The target was a ComF family protein from Bacteroidota.

Target sequence: MVYGSAKRYAADFLSLFYPRLCNGCKRALIQDEECLCSFCRYELPFTKIHNDRENSMSQVFWGRVDIETATALFYFQKGGKVQNLIHQFKYRGKTEIGIYLGKLLGRQLKNHPVWEPVDVIVPVPLHEKKQFKRGFNQSEVFGRGIRETFGRPMITDNLVRISRTGTQTRKARFKRWENVETVFSIKTPDTFRGKNVLLIDDVITTGSTLEACAQKLKAVKGVKVWLATIAMSV

Starting nanobody (VHH), numbered sequentially along the chain: EVQLVESGGGVVQPGGSLRLSCAASGFTFDDYTDYWYRQAAGIERELIATIMYTGKEKYVDSVKGRFTISRDNSENTMYLQMNSLRAEDTGLYYCARREKPLPGVLYWGQGTLVTVSS

Co-folded model of the target and the binder:
Amino acid sequence: MVYGSAKRYAADFLSLFYPRLCNGCKRALIQDEECLCSFCRYELPFTKIHNDRENSMSQVFWGRVDIETATALFYFQKGGKVQNLIHQFKYRGKTEIGIYLGKLLGRQLKNHPVWEPVDVIVPVPLHEKKQFKRGFNQSEVFGRGIRETFGRPMITDNLVRISRTGTQTRKARFKRWENVETVFSIKTPDTFRGKNVLLIDDVITTGSTLEACAQKLKAVKGVKVWLATIAMSV
Amino acid sequence: EVQLVESGGGVVQPGGSLRLSCAASGFTFDDYTDYWYRQAAGIERELIATIMYTGKEKYVDSVKGRFTISRDNSENTMYLQMNSLRAEDTGLYYCARREKPLPGVLYWGQGTLVTVSS
């Protein structure tokens, strides 16, 4: 532990010159704070709906896809603090925000009887064009934080997003393909067989993306699906 | 032509009961989920109960224990039995049906008015 003590004193010294800043209000963070100061953390609009199996997010999927339950970490309000954090995360490359939010969710789920049966984490795949532009998949980054505190492995690059808009063939000249349609596919279904899957994404609005992904996963024999996001629209 | 027609709405005293019916016609798939929604004046329509294609029933907390959704497949009709009615249950009640396969179009009835007043 010698390096642990020296590392802490060196980090304290460097913070006098290069302070870690709160991503909510930009004030300097103290030693026990990560990503957000205590005041900004207190103001976060936690839903805490993970405690109720039949909650407002899970209701979105009633009759659409048979999931076990769902949760969102926060309520999403236009112009609010959550929107600002997600914007910094997605568009300004502050991946530490996504990891931090994932850790918060993972702590909610750890040792929770409703969530305990989950075996693996699967992020909603980002469209290939957006992943190239952004340089990362935000759901995967969120998942890294969840993995750290929930303690479940994450499987990437198996559930994938592909364009179904076909290139024109001789036969397709009788059909006009003008729009790109998002299709999800599973590369190696045996990986998921019989697994309890936590499917994750950043923000839910209509639930269509999560529904489509969950349907693909549930087509694999024995798969059960739980859902989680950073935020839900109200 | 696909159609959902609600009936059974009316005026009732607090503590009273009503039974809503929703007759369905024109649907081609046997796998569907049925819903009841309600809309109070000036508020967005809210889901209150569902009976899934599996037969499983779900209720929001505000109606659980007082309302019962059911379905008679031979009559192609769904029902909402409403007991212990309260003033806050006043509103326009809609049935809805989601057909499989995905993405599953959601079809709506026209609504039936329920008024709970002294």
């Amino acid at each position: 532990m010698v390096y642990g003590s020296a590392k802490r004193y060196a980090a304290d010294f460097l913070s006098l010159f290069y302070p870690r800043l709160c991503n909510g209000c930009k004030r300097a963070l103290i030693q026990d704070e990560e990503c957000l100061c205590s005041f900004c953390r207190y103001e976060l609009p936690f839903t805490k709906i993970h405690n109720d199996r039949e909650n407002s997010m899970s209701q979105v999927f009633w009759g659409r896809v048979d999931i076990e339950t769902a949760t969102a970490l926060f309520y999403f309000q236009k112009g609010g603090k959550v929107q600002n954090l997600i914007h910094q995360f997605k568009y300004r490359g502050k991946t530490e925000i996504g990891i931090y939010l994932g850790k918060l969710l993972g702590r909610q789920l750890k040792n929770h009887p409703v969530w305990e049966p989950v075996d693996v984490i699967v992020p909603v795949p980002l469209h290939e064009k957006k992943q190239f532009k952004r340089g990362f998949n935000q759901s995967e980054v969120f998942g890294r934080g969840i993995r750290e505190t929930f303690g479940r492995p994450m499987i990437t690059d198996n559930l994938v997003r592909i364009s179904r808009t076909g290139t024109q063939t001789r036969k397709a000249r009788f059909k006009r393909w003008e729009n790109v349609e998002t299709v999800f596919s599973i590369k190696t279904p045996d990986t998921f067989r019989g697994k309890n899957v936590l499917l994750i994404d950043d923000v839910i609005t209509t639930g269509s993306t999560l529904e489509a992904c969950a349907q693909k996963l549930k087509a694999v024999k024995g798969v059960k699906v739980w859902l989680a996001t950073i935020a839900m629209s109200v | 032509e696909v159609q959902l027609v609600e009936s059974g709405g009316g005026v009732v005293q607090p503590g009273g009961s009503l039974r809503l019916s929703c007759a369905a016609s024109g649907f081609t798939f046997d796998d569907y989920t049925d819903y009841w929604y309600r809309q109070a004046a000036g508020i967005e329509r809210e889901l209150i109960a569902t009976i899934m294609y599996t037969g499983k029933e779900k209720y929001v907390d505000s109606v659980k224990g007082r309302f019962t959704i059911s379905r008679d497949n031979s009559e192609n009709t769904m029902y909402l039995q409403m007991n212990s009615l309260r003033a806050e249950d006043t509103g326009l009640y809609y049935c809805a049906r989601r057909e499989k396969p995905l993405p599953g179009v959601l079809y709506w009835g026209q609504g039936t008015l329920v008024t709970v007043s002294s």

All structures and effects on binding were computed with a model rather than measured.

The first design carried K58V in CDR2. No contacts could be assigned to Lys58, because the model could not place the starting nanobody reliably. Predicted affinity decreased, and the starting sequence remained the reference, the best design so far. Placement was still uncertain with Val58, leaving the loss unexplained.

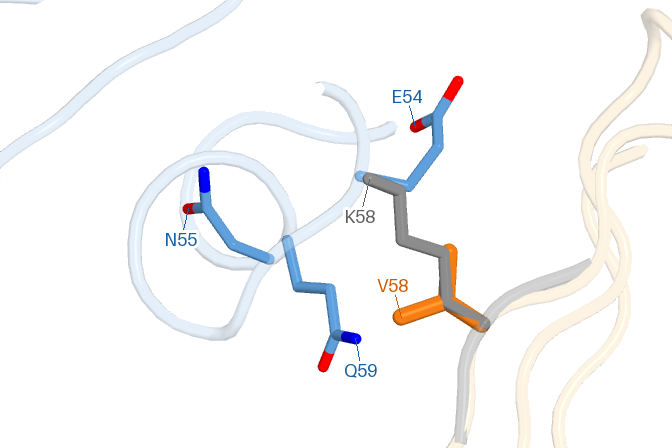
K58V near target Glu54, Asn55 and Gln59, with the old side chain in gray (overlaid on the new pose), the new in orange and target residues in blue. Dashes in these pictures mark polar contacts in a single prediction; the description keeps to bonds found in a majority of the models.

M52I changed another CDR2 residue whose contacts were undefined. The calculation favored this design, which became the reference. Ile52 lay against target Gly63, in a loop, and may have helped the binder settle there.

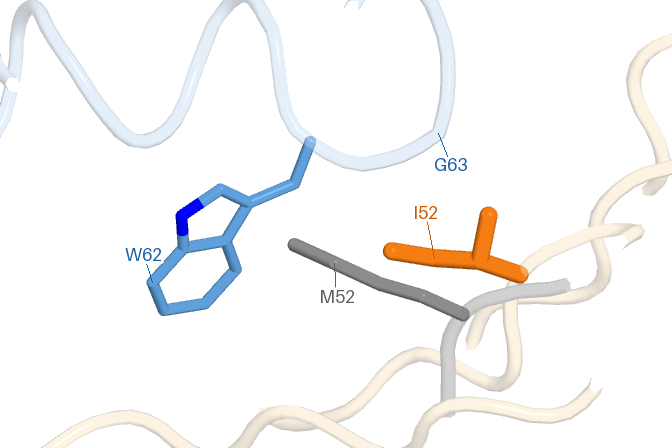
M52I beside target Trp62 and Gly63.

The next design combined T33S in CDR1 with the reversion I52M. Thr33 and Ile52 both touched target Gly63, and Thr33 hydrogen-bonded to its backbone. Predicted affinity increased greatly, and both substitutions were carried forward. Ser33 kept threonine's contacts, while Met52 reached target Gly63 and Asp66. Binder Tyr35 gained contact with Gly63, and binder Lys56 formed a salt bridge with Asp66. This new reference differed from the start only by T33S, so serine accounted for the gain over the start, perhaps because removing a methyl group let the target loop fit more closely.

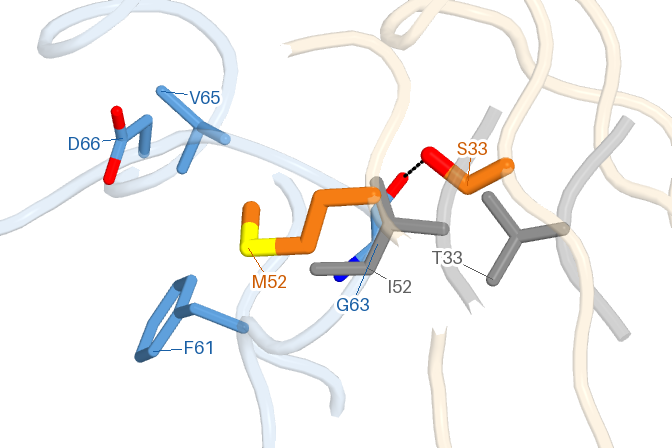
T33S and I52M with target Phe61, Gly63, Val65 and Asp66.

Y53K in CDR2 was then paired with L102R in CDR3. Tyr53 rested against target Val65 and hydrogen-bonded to the Asp66 backbone, while Leu102 touched Glu211 and Ala212 in a target helix. By the model, this design was far less likely to bind. Neither new residue held a stable contact, and the binder shifted, bringing its Asp61 near the like-charged target Asp52. Lost packing and repulsion may both have contributed, but this design alone could not separate the substitutions.

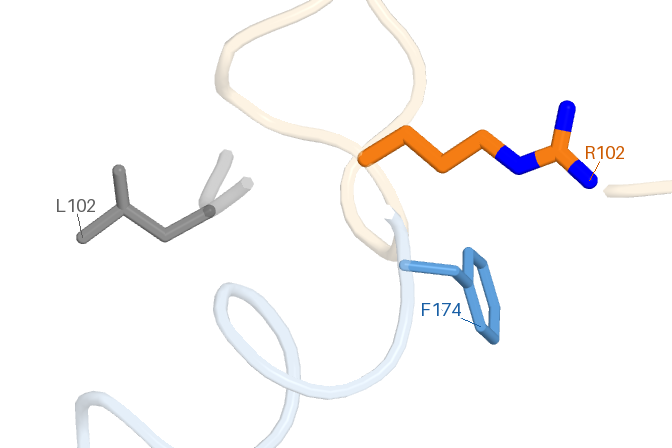
L102R near target Phe174, with the old binder overlaid on the new pose.

Y53M exchanged only the tyrosine that engaged target Val65 and Asp66. Predicted affinity was lower than for the reference. Met53 found no lasting partner, the binder moved, and its Lys56 lost packing against Asp66. A flexible hydrophobic chain apparently could not replace the ring and its hydrogen bond.

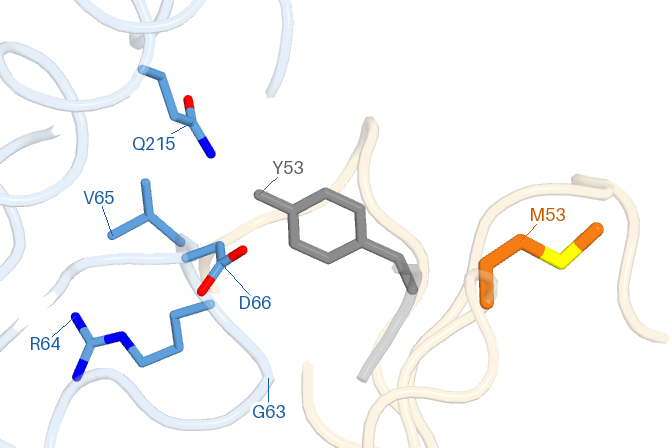
Y53M with target Gly63 through Asp66 and Gln215.

S33L and Y35T were introduced together in CDR1. Ser33 contacted target Gly63 and Tyr35 contacted target Trp62 and Gly63, through both packing and hydrogen bonds to the backbone. The calculation strongly disfavored the pair, and the binder could no longer be placed reliably. Leucine may have crowded the loop, or threonine may have been too short to reach it; neither was tested alone.

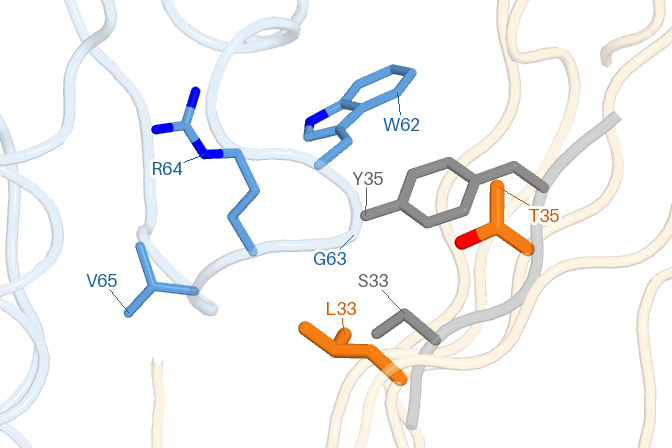
S33L and Y35T beside target Trp62 through Val65.

R98A shortened a CDR3 arginine that lay against target Arg64, although both are positively charged. Predicted affinity decreased sharply, and the binding geometry became uncertain. The arginine's packing, or its support of the CDR3 conformation, probably outweighed any repulsion.

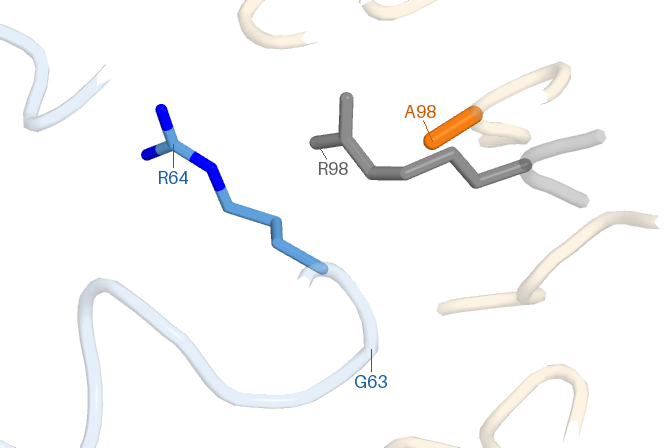
R98A with target Gly63 and Arg64.

Y53K was next made alone, replacing the ring beside target Val65 and Asp66. The model rated this design less likely to bind than the reference. As with methionine, position 53 disengaged, the binder shifted, and its Lys56 lost packing against Asp66. The loss was smaller than with Y53K and L102R together, suggesting that Arg102 had added its own cost.

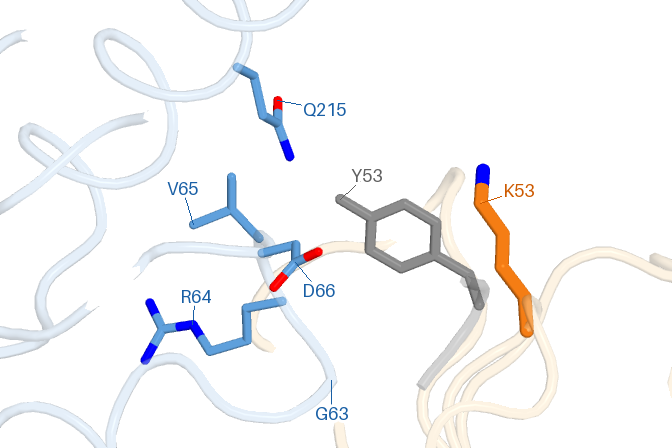
Y53K with target Gly63 through Asp66 and Gln215.

Y53P put proline in place of the same partner of target Val65 and Asp66. Predicted affinity decreased. Pro53 made no persistent contact, so the missing tyrosine interactions offered a common explanation for all three replacements.

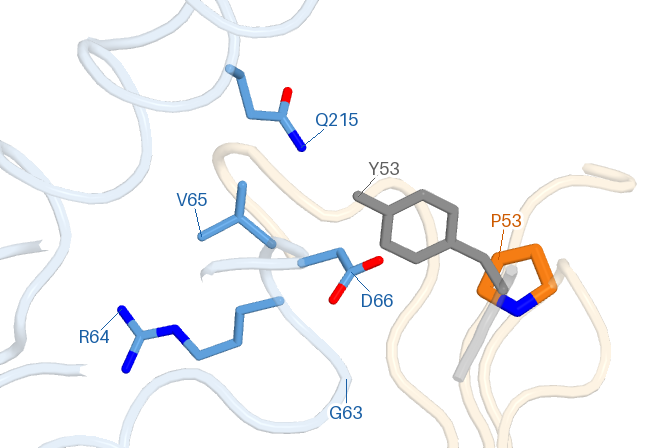
Y53P alongside target Gly63 through Asp66 and Gln215.

P101T altered a CDR3 proline that had no stable contact with the target. Predicted affinity was essentially unchanged, and the reference was retained. Thr101 was similarly unengaged, suggesting that this side chain contributed little.

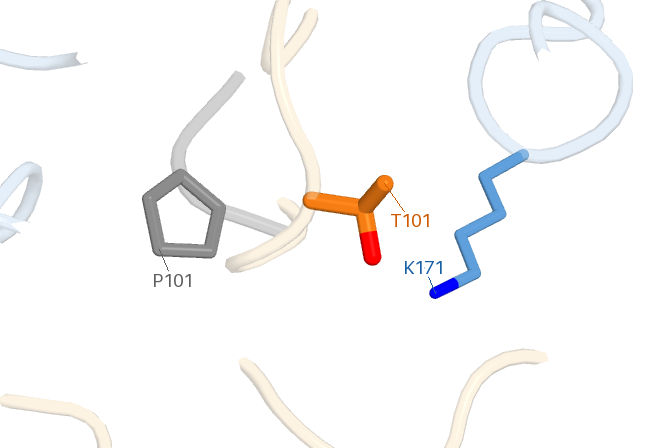
P101T near target Lys171, with the old binder superimposed on the new pose.

Another design combined M52H with K100H in CDR3. Met52 touched target Gly63 and Asp66, whereas Lys100 had no consistent partner. Predicted affinity was much lower. In a shifted pose, His52 retained only Gly63, while His100 hydrogen-bonded to the Gly63 backbone and lay against target Arg64. The new contacts apparently did not offset the rearrangement and the lost Asp66 contact, although neither substitution could be singled out.

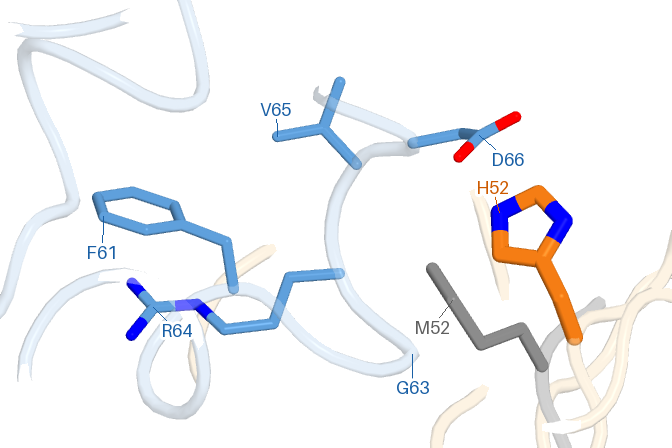
M52H with target Phe61 and Gly63 through Asp66.

L102Y enlarged the CDR3 residue resting on target Glu211 and Ala212. The calculation showed no clear preference, so leucine was kept. Tyr102 preserved both contacts and also reached target Gln215, suggesting that this helix had room for a ring but gained little from it.

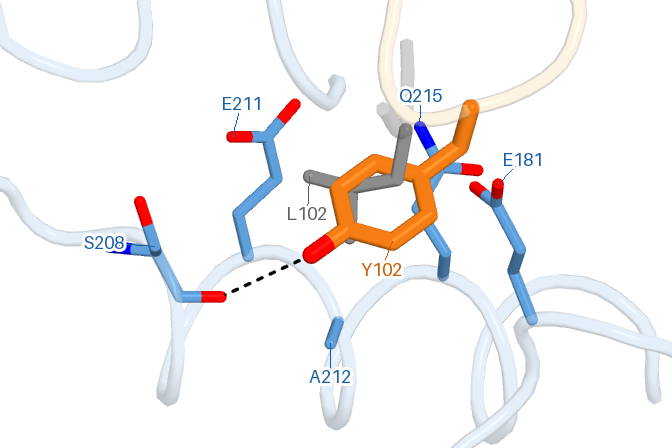
L102Y among target Glu181, Ser208, Glu211, Ala212 and Gln215.

T54N replaced a CDR2 threonine that leaned against target Asp66. Predicted affinity increased, and this design became the reference. Asn54 hydrogen-bonded to Asp66, its amide probably offering a better-placed donor than the hydroxyl of the shorter threonine.

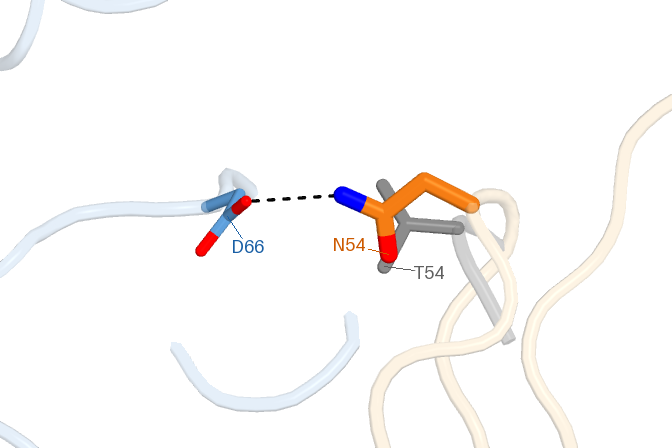
T54N beside target Asp66.

Y53K was then made in this new reference, where Tyr53 still contacted target Val65 and the Asp66 backbone. The design was strongly disfavored by the calculation and was not kept. Lys53 did not engage the target, and binder Asn54 lost its hydrogen bond to Asp66. Tyrosine may therefore also have positioned its neighbor, which would explain the larger penalty in this background.

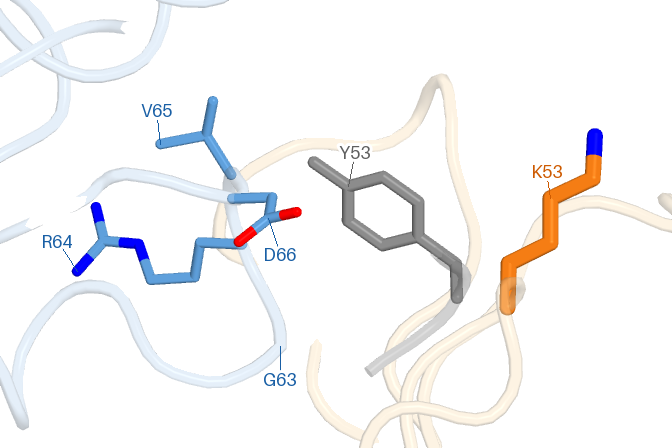
Y53K with target Gly63, Arg64, Val65 and Asp66.

The best design overall carried T33S and T54N, with a confidently modelled interface and far higher predicted affinity than the start.

Final sequence: EVQLVESGGGVVQPGGSLRLSCAASGFTFDDYSDYWYRQAAGIERELIATIMYNGKEKYVDSVKGRFTISRDNSENTMYLQMNSLRAEDTGLYYCARREKPLPGVLYWGQGTLVTVSS

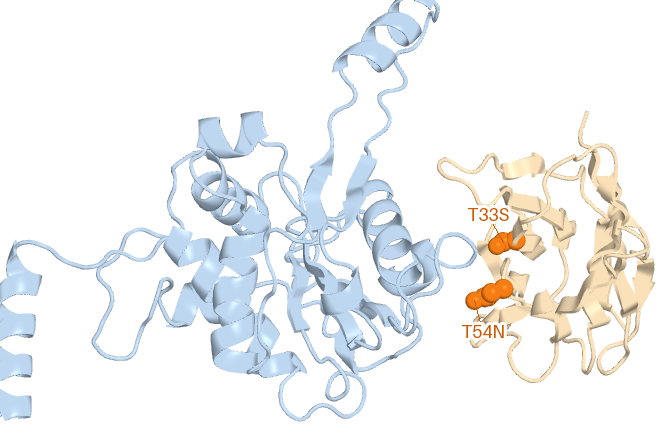
The final complex, with the target in pale blue, the binder in pale orange and the T33S and T54N side chains as orange spheres.

The predictions favored a binder that gripped the target loop from Trp62 to Asp66. Target Gly63, which has no side chain, was best met by a small hydrogen-bonding serine at binder position 33, with Tyr35 alongside bonding to the Trp62 backbone. Binder Leu47, Thr50, Lys58 and Val60 surrounded that tryptophan. Target Val65 and Asp66 suited a flexible hydrophobic Met52 and an aromatic Tyr53, with Asp66 also taking a hydrogen bond from binder Asn54 and a salt bridge from Lys56. Binder Arg98 supplied a long side chain against target Arg64, and binder Lys64 paired with target Glu54. Either leucine or tyrosine at binder position 102 covered the target helix, and position 101 tolerated threonine.

The calculation disfavored replacing binder Tyr53 with lysine, methionine or proline, and truncating Arg98 despite its like-charged neighbor. It also disfavored K58V in the starting sequence and the pairs S33L with Y35T, M52H with K100H, and Y53K with L102R. Added contacts alone did not ensure higher predicted affinity; the gains that lasted came from modest polar substitutions beside the target loop that left the aromatic contacts intact.